# Editing an antibody Fv against a PIN domain protein

The surface covered by the binder was mostly helical, with hydrophobic side chains lying among aspartates and a few loop residues. It belonged to a PIN domain-containing protein from Alphaproteobacteria.

Target sequence: MTPLLDTHVLVFLANHNAGRLPAPMLDAIDSAVQSPRVSVASLWEIALKVRAGKLAIDIPPPALPIYCRDMGFVTLPIASEHVLTELDLLPPTRDPFDRLLLAQAQVEGLRLMTLDRALVDHPLAWRAEA

Starting Fv: VH: QVQLQESGPGLVKPSETLSLTCTVSGFSISGHEWHWVRQAPGKGLEWLGVIAKLGITDYNTPFTSRLTISVDTSKNQFSLKLSSVTAADTAVYYCARGNYTNFDHWGQGTLVTVSS VL: EIVLTQSPDFQSVTPKEKVTITCRASQSIRDSLHWYQQKPDQSPKLLIKHASTLLSGIPSRFSGSGSGTDFTLTINSLEAEDAATYYCQQGFDKAVTFGQGTKLEIK

Backbone model:
């Protein structure tokens, strides 16, 4: 399944902190048959957190789409279906960004690549094939 | 096939600037991260710094005041400048391609001697 | 700064024997540990990434293991061409560091 990068995965990559990602995630990103997806929702979350002083990122938010292109990632727009779809299984968190990313994964046939302990066991979470 | 080749003067006088260029062939430079690593004669490997995507640089702490890494995408090259050199900067200098956390391609290395 | 300490610094080895080289990190680096071979007058060559993943084209006599702080490179049946210096390298931190190296010579 094609990975949809959770926001913090993109942030680790953008901040030259790839060592914080498990090797199976790095291998999957590097060898993906279909290019990993980055949601516009994640770009918006980053922009909000940077403006609020809650996130430091080496790449200015307006340059993130260029960074994603250079990484070989595909930017996923937010469509009406993504925001209107009911999840088959709700996550334990009420974070609207997490819920939107899961809805996009459900609609687009993707798997959410995440380190969030609340999400790693979700059926739509990406898992390494061991 | 990715190939990296260092070029530049093999002899530099103390207090002057060491300047090296790495020419990359077989791959576009703009899509990757590029590193400089050096090795003093008979010694181990020392990471100097990286130029990452969008020209973002990060330098090893001892070199932050003396080191500049830059890229020229039109020539598919990236460069090292190390100012105020001393004999301690005598080393073989390698350019390398980063693959997230490791270095999967290396140049052949070039010896730079700092001597009066 | 993450310090990597290799052992031994130097080893003289008989062909066909098993060689074990260790690398110890000053803090947990999970599996972000890589091994390089450097033959005399050559540049380093990546052998093993992420502690245990052998790169394509590297002979199967090479293997790596470990996680956290303790890592091992093993050469099961040493060949003459394996005479080289071996380095571990961590990529867990932005500030990349290398071990001091282990030199292998053939008896």

Binder residues are labelled heavy or light and numbered sequentially along each chain; unlabelled residues are the target's. Every structure and outcome here came from computed predictions, not from measurement.

At the start, heavy Tyr100 in CDR-H3 lay against target Leu13, Ala18, Leu26, Asp30 and Met71. Light Lys94 in CDR-L3 touched His16 and Asn17, hydrogen-bonded to the Asn15 backbone and formed a salt bridge with target Asp58. Each trial edited the parent, meaning the best design so far.

## Trial 1: heavy Ala52 to Asn, light Lys94 to Leu

Predicted affinity decreased sharply. The variant could not be placed reliably on the target. Leucine could supply neither the salt bridge nor the hydrogen bond of light Lys94, though enlarging heavy Ala52 beside His16 may also have hurt.

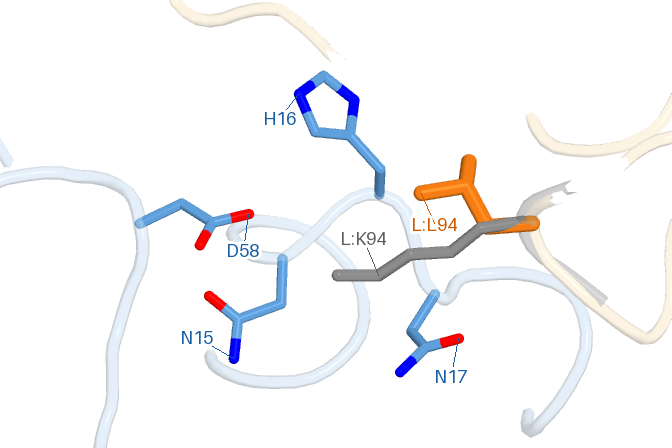
Light Lys94 to Leu near Asn15, His16 and Asp58, with the old side chain gray, the new orange and target residues blue. Dashes in these pictures mark polar contacts in a single prediction; the text follows the consensus of the predictions, so the two can differ.

## Trial 2: heavy Ser30 to Arg, light Arg30 to Asn, light Lys94 to Gly

Again predicted affinity fell steeply, and the binding geometry was uncertain. Glycine removed the light Lys94 side chain entirely, a plausible cause, but light Arg30, which had bonded to the Arg20 backbone, was also replaced.

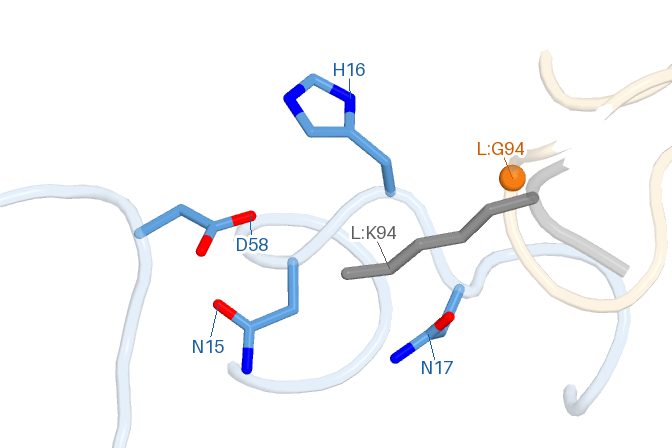
Light Lys94 to Gly near target Asn15, His16 and Asp58.

## Trial 3: heavy Leu54 to Gly, light Gly91 to Lys, light Phe92 to His

These edits greatly decreased predicted affinity. No dependable complex emerged. Glycine could not replace the packing of heavy Leu54 against Ile59, and light Lys91 may have lacked room beside Gly19.

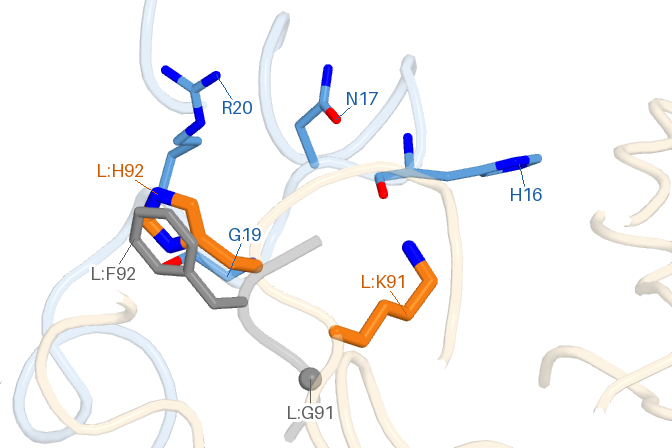
Light Phe92 to His and Gly91 to Lys near target Gly19 and Arg20.

## Trial 4: heavy Ser30 to Ile, heavy Asn99 to Arg, light Phe92 to Tyr

Predicted affinity increased, and all three edits were carried forward. Heavy Asn99 had only grazed target Asp30, whereas the longer, positive arginine formed a salt bridge with it. Light Tyr92 preserved the Arg20 contacts, and heavy Ile30 stayed marginal beside Asp70. Elsewhere, His16 gained a hydrogen bond to heavy Glu33 and lost contact with heavy Ile56. The salt bridge probably contributed, although no edit was tested alone.

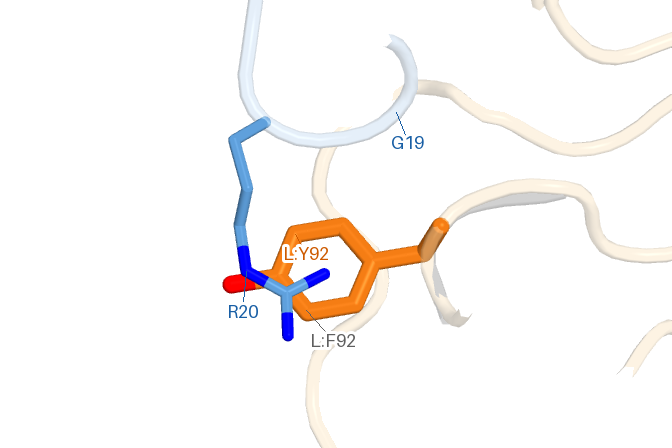
Light Phe92 to Tyr beside target Gly19 and Arg20.

## Trial 5: light Arg30 to Gln, Ser32 to Leu and His50 to Leu

A large decrease in predicted affinity followed, with no trustworthy model of the complex. Light Ser32 had sat near Gly19 and light His50 against Ala23, so two leucines may have crowded this stretch of the target.

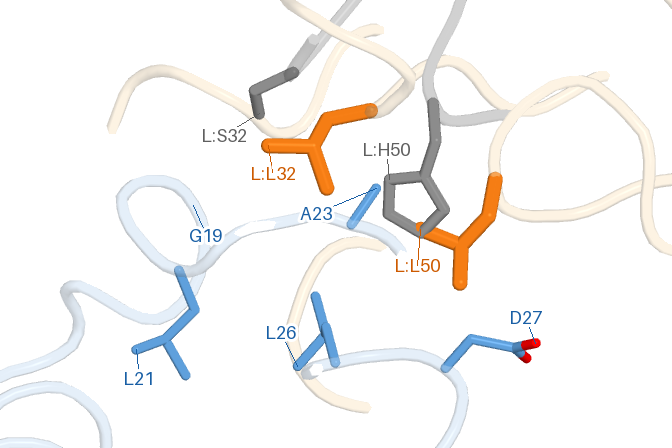
Light His50 to Leu and Ser32 to Leu near target Gly19 and Ala23.

## Trial 6: heavy Val50 to Gln, heavy Leu54 to Val, light Lys94 to Ser

Predicted affinity dropped far below the parent's. Heavy Gln50 added a hydrogen bond to His16, but heavy Val54 exchanged Ile59 and Tyr67 for Ile66, and light Ser94 retained only His16. Every replacement of light Lys94 had now accompanied a large loss, suggesting that its reach and charge mattered.

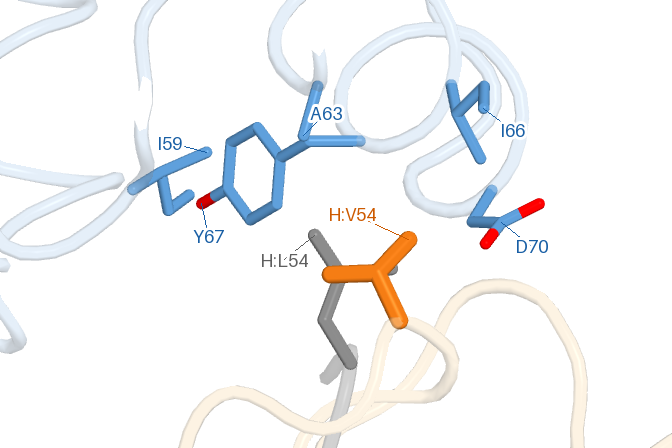
Heavy Leu54 to Val among target Ile59, Ile66 and Tyr67.

## Trial 7: light Arg30 to Asp and Gly91 to Tyr

This pair decreased predicted affinity severely. Light Asp30 lost the hydrogen bond to the Arg20 backbone, while light Tyr91 added bulk but scarcely any contact. Light Asp93 gained a salt bridge with Arg20, yet heavy Asp58 approached target Asp58, bringing like charges together. The added ring may have shifted the interface.

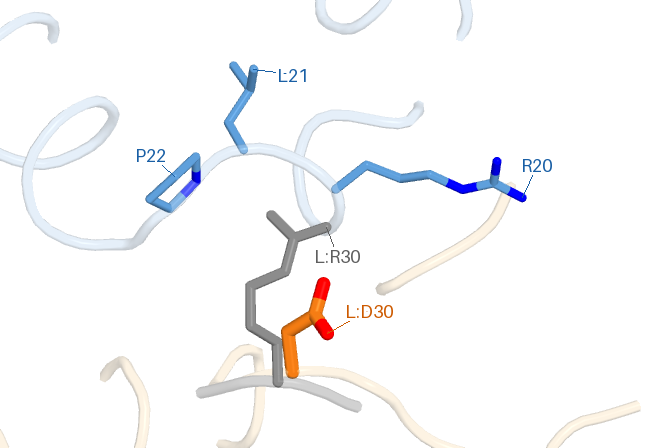
Light Arg30 to Asp near target Arg20, Leu21 and Pro22.

## Trial 8: heavy Arg99 to Asn and Tyr100 to His

Predicted affinity decreased. Restoring heavy Asn99 removed the salt bridge to target Asp30. Heavy His100 hydrogen-bonded to that aspartate, but its smaller, more polar ring no longer reached Leu13 or Met71. Either loss could have been responsible.

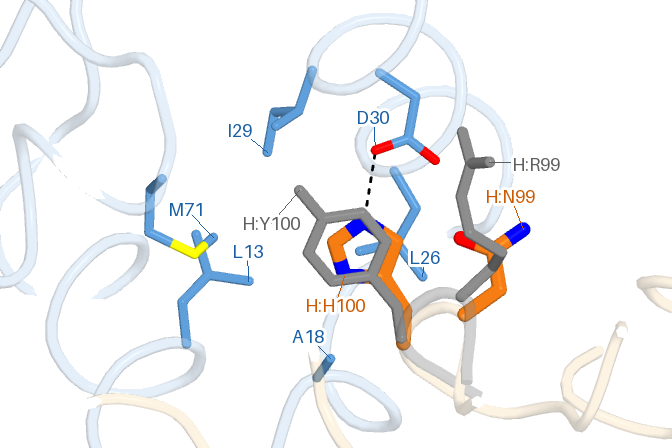
Heavy Tyr100 to His and Arg99 to Asn near target Leu13, Asp30 and Met71.

## Trial 9: light His50 to Lys

This single edit brought a steep decrease in predicted affinity. Local contacts did not explain it, since lysine kept Ala23 and added Leu26 and a hydrogen bond to the Leu21 backbone. The cost may have arisen farther away, where light Lys94 left His16 and heavy Asp58 neared target Asp58.

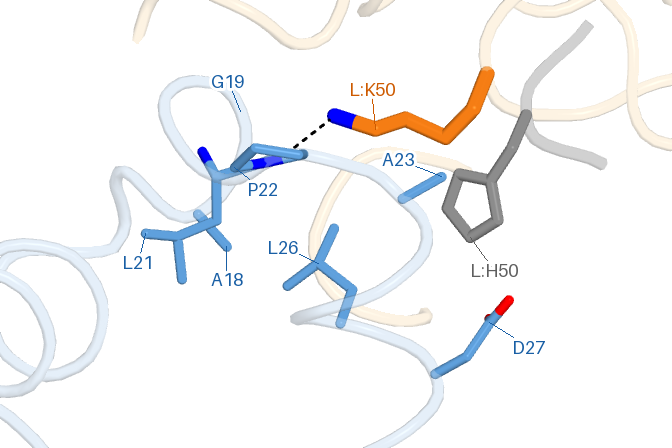
Light His50 to Lys beside target Leu21, Ala23 and Leu26.

## Trial 10: heavy Ile30 to Arg, heavy Gly31 to Lys, light Tyr92 to Gln

The variant had lower predicted affinity. Heavy Arg30 paired with Asp70 but also approached the positive Arg69, and heavy Lys31 found no lasting partner. Light Gln92 gave up both the packing and the backbone hydrogen bond with Arg20, perhaps because a flat ring supported the arginine better.

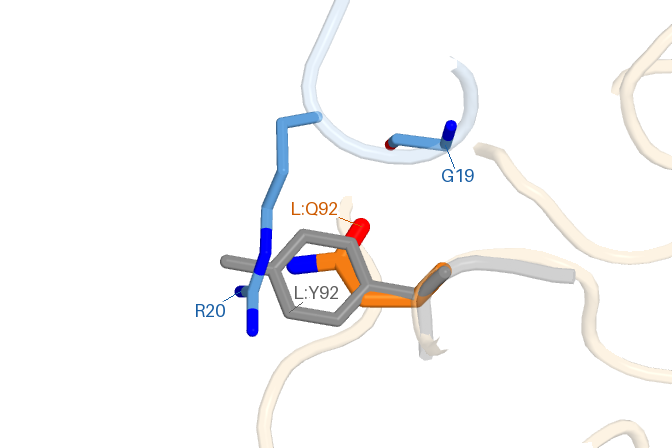
Light Tyr92 to Gln beside target Gly19 and Arg20.

## Trial 11: heavy Ile56 to Gly, light Asp93 to Leu

Predicted affinity went down. Heavy Ile56 had rested on target Asp58 and Ile59, packing that glycine could not provide. Light Leu93 remained peripheral, but neighbouring light Tyr92 lost its backbone hydrogen bond to Arg20, so both chains surrendered contacts.

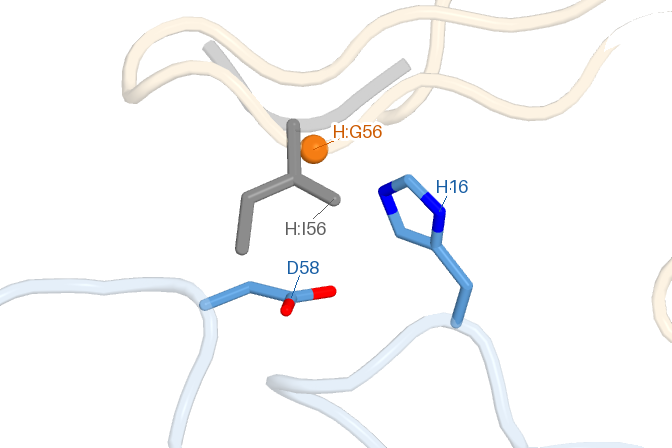
Heavy Ile56 to Gly near target His16 and Asp58, with the old binder laid onto the new pose.

## Trial 12: heavy Tyr100 to His, light Arg30 to Leu, light Ser32 to Thr

The result was a decrease in predicted affinity. Light Thr32 gained a hydrogen bond to the Gly19 backbone, while light Leu30 lost the one to Arg20. Heavy His100 again traded Leu13 and Met71 for a bond to target Asp30, hinting that hydrophobic coverage was worth more here.

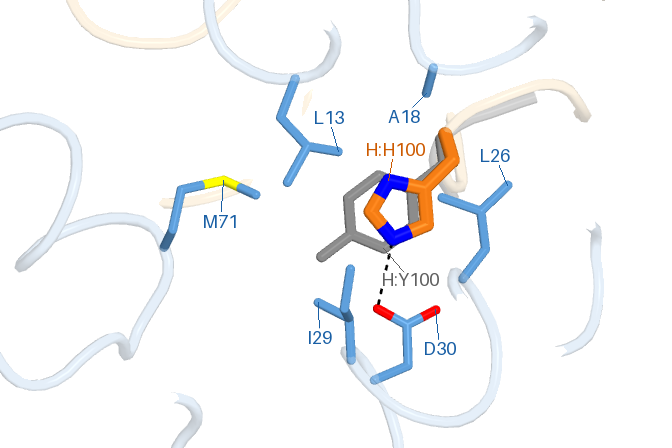
Heavy Tyr100 to His near target Leu13, Asp30 and Met71.

## Trial 13: light Arg30 to Gly

Predicted affinity was essentially unchanged, and the parent was kept. The hydrogen bond to the Arg20 backbone disappeared without evident cost. Its loss alone was therefore unlikely to explain trials 2, 5, 7 and 12.

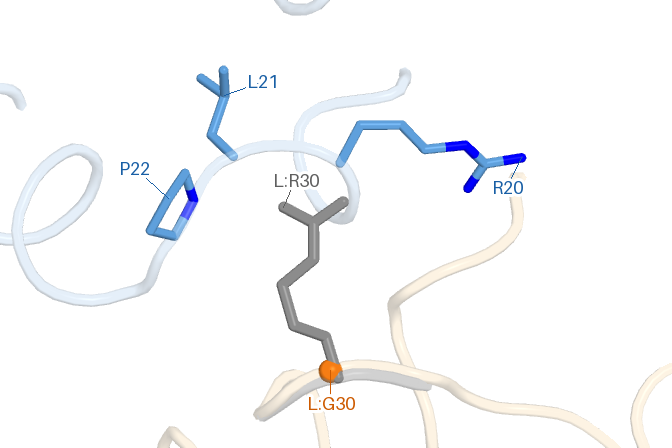
Light Arg30 to Gly near target Arg20, Leu21 and Pro22.

## Trial 14: heavy Arg99 to Lys, heavy Thr101 to Gln, light His50 to Val

Together these lowered predicted affinity. Heavy Lys99 preserved the salt bridge, light Val50 still met Ala23, and heavy Gln101 bonded to the backbone of Ala18 and Gly19. However, heavy Tyr100 lost Met71 and light Lys49 lost its salt bridge with Asp27, which may have outweighed the new hydrogen bonds.

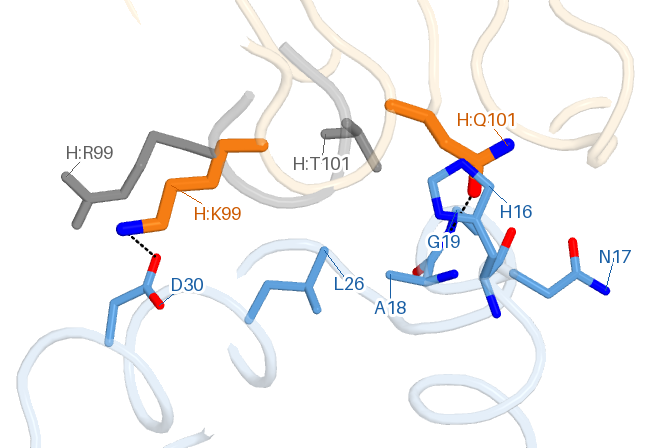
Heavy Thr101 to Gln and Arg99 to Lys near target Ala18, Gly19 and Asp30.

## Trial 15: heavy Asp58 to Tyr

Predicted affinity rose, and this variant became the parent. The aspartate had hardly reached His16, whereas tyrosine packed against both His16 and target Asp58 and hydrogen-bonded to the latter. The gain belonged to this edit alone, probably because it added contact while removing negative charge near an acidic residue.

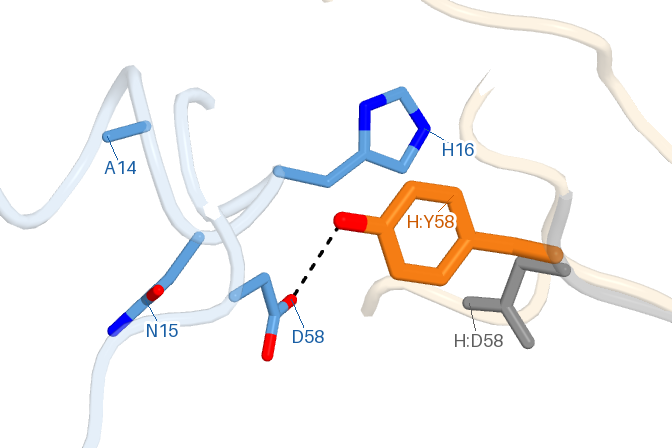
Heavy Asp58 to Tyr beside target His16 and Asp58.

## Trial 16: heavy Lys53 to Pro and Asn102 to Tyr

The pair increased predicted affinity, and both edits were retained. Heavy Pro53 kept Tyr67 and Met71 but released Asp70, while heavy Tyr102 only brushed target Asp30. Elsewhere, heavy Tyr100 reached Ile29 and light His50 bonded to Asp27, although heavy Ile56 and Thr101 lost some packing. The benefit may have been indirect, perhaps through proline stiffening its loop.

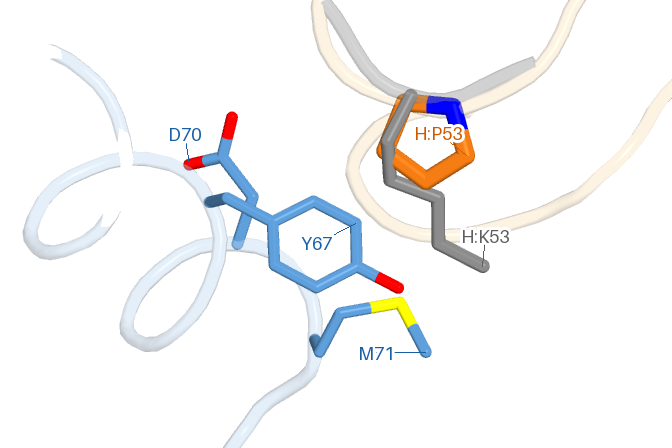
Heavy Lys53 to Pro near target Tyr67, Asp70 and Met71.

## Trial 17: heavy Tyr100 to Trp, light Val96 to Thr

Predicted affinity held about level, so neither edit was adopted. Tryptophan lost Ile29 and hydrogen-bonded to target Asp30, but unlike histidine it still covered Leu13 and Met71, consistent with a need for a large ring. Light position 96 had no stable target contact before or after.

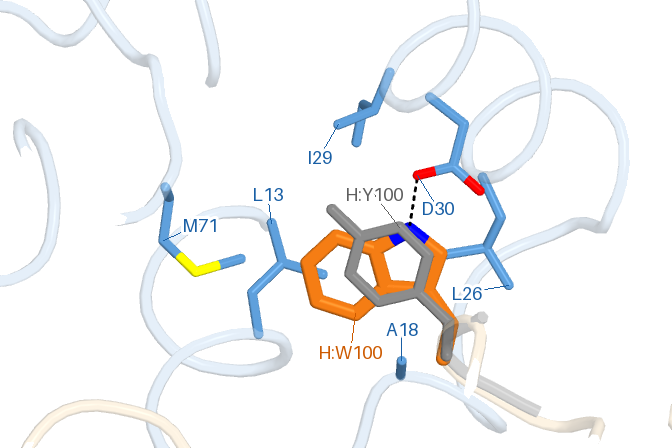
Heavy Tyr100 to Trp near target Leu13, Ile29, Asp30 and Met71.

## The final design and what the target wanted

The best design came from trial 16, with predicted affinity far above the start. It carried heavy Ile30, Pro53, Tyr58, Arg99 and Tyr102, plus light Tyr92.

Final Fv: VH: QVQLQESGPGLVKPSETLSLTCTVSGFSIIGHEWHWVRQAPGKGLEWLGVIAPLGITYYNTPFTSRLTISVDTSKNQFSLKLSSVTAADTAVYYCARGRYTYFDHWGQGTLVTVSS VL: EIVLTQSPDFQSVTPKEKVTITCRASQSIRDSLHWYQQKPDQSPKLLIKHASTLLSGIPSRFSGSGSGTDFTLTINSLEAEDAATYYCQQGYDKAVTFGQGTKLEIK

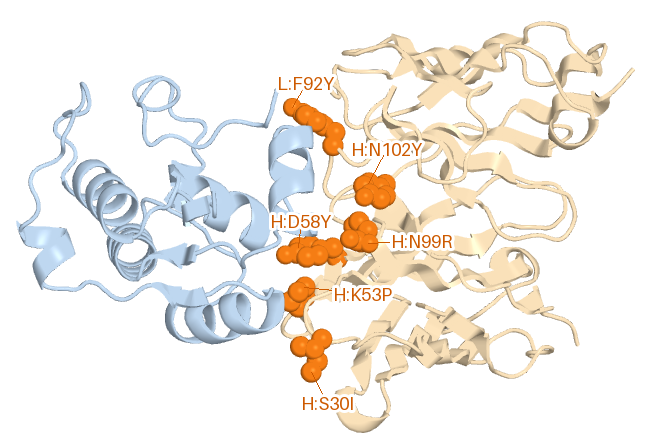
The final complex, with the target pale blue, the binder pale orange and side chains changed from the start as orange spheres.

The predictions favored a large aromatic at heavy 100, spanning the hydrophobic patch of Leu13, Leu26 and Met71, and tyrosine at heavy 58 against His16 and target Asp58. They also favored positive partners for the target's aspartates: light Lys94 for Asp58, heavy Arg99 for Asp30 and the unedited light Lys49 for Asp27. Histidine at light 50, an aromatic at light 92 beside Arg20, and nonpolar side chains at heavy 53, 54 and 56 completed the preferred surface, while light Arg30 was dispensable. Most of these preferences were inferred from combined edits.

The clearest change to avoid was lysine at light 50. With less certainty, the predictions also disfavored replacing light Lys94, enlarging light Gly91 and shrinking heavy Tyr100, even when the variant gained polar contacts in return.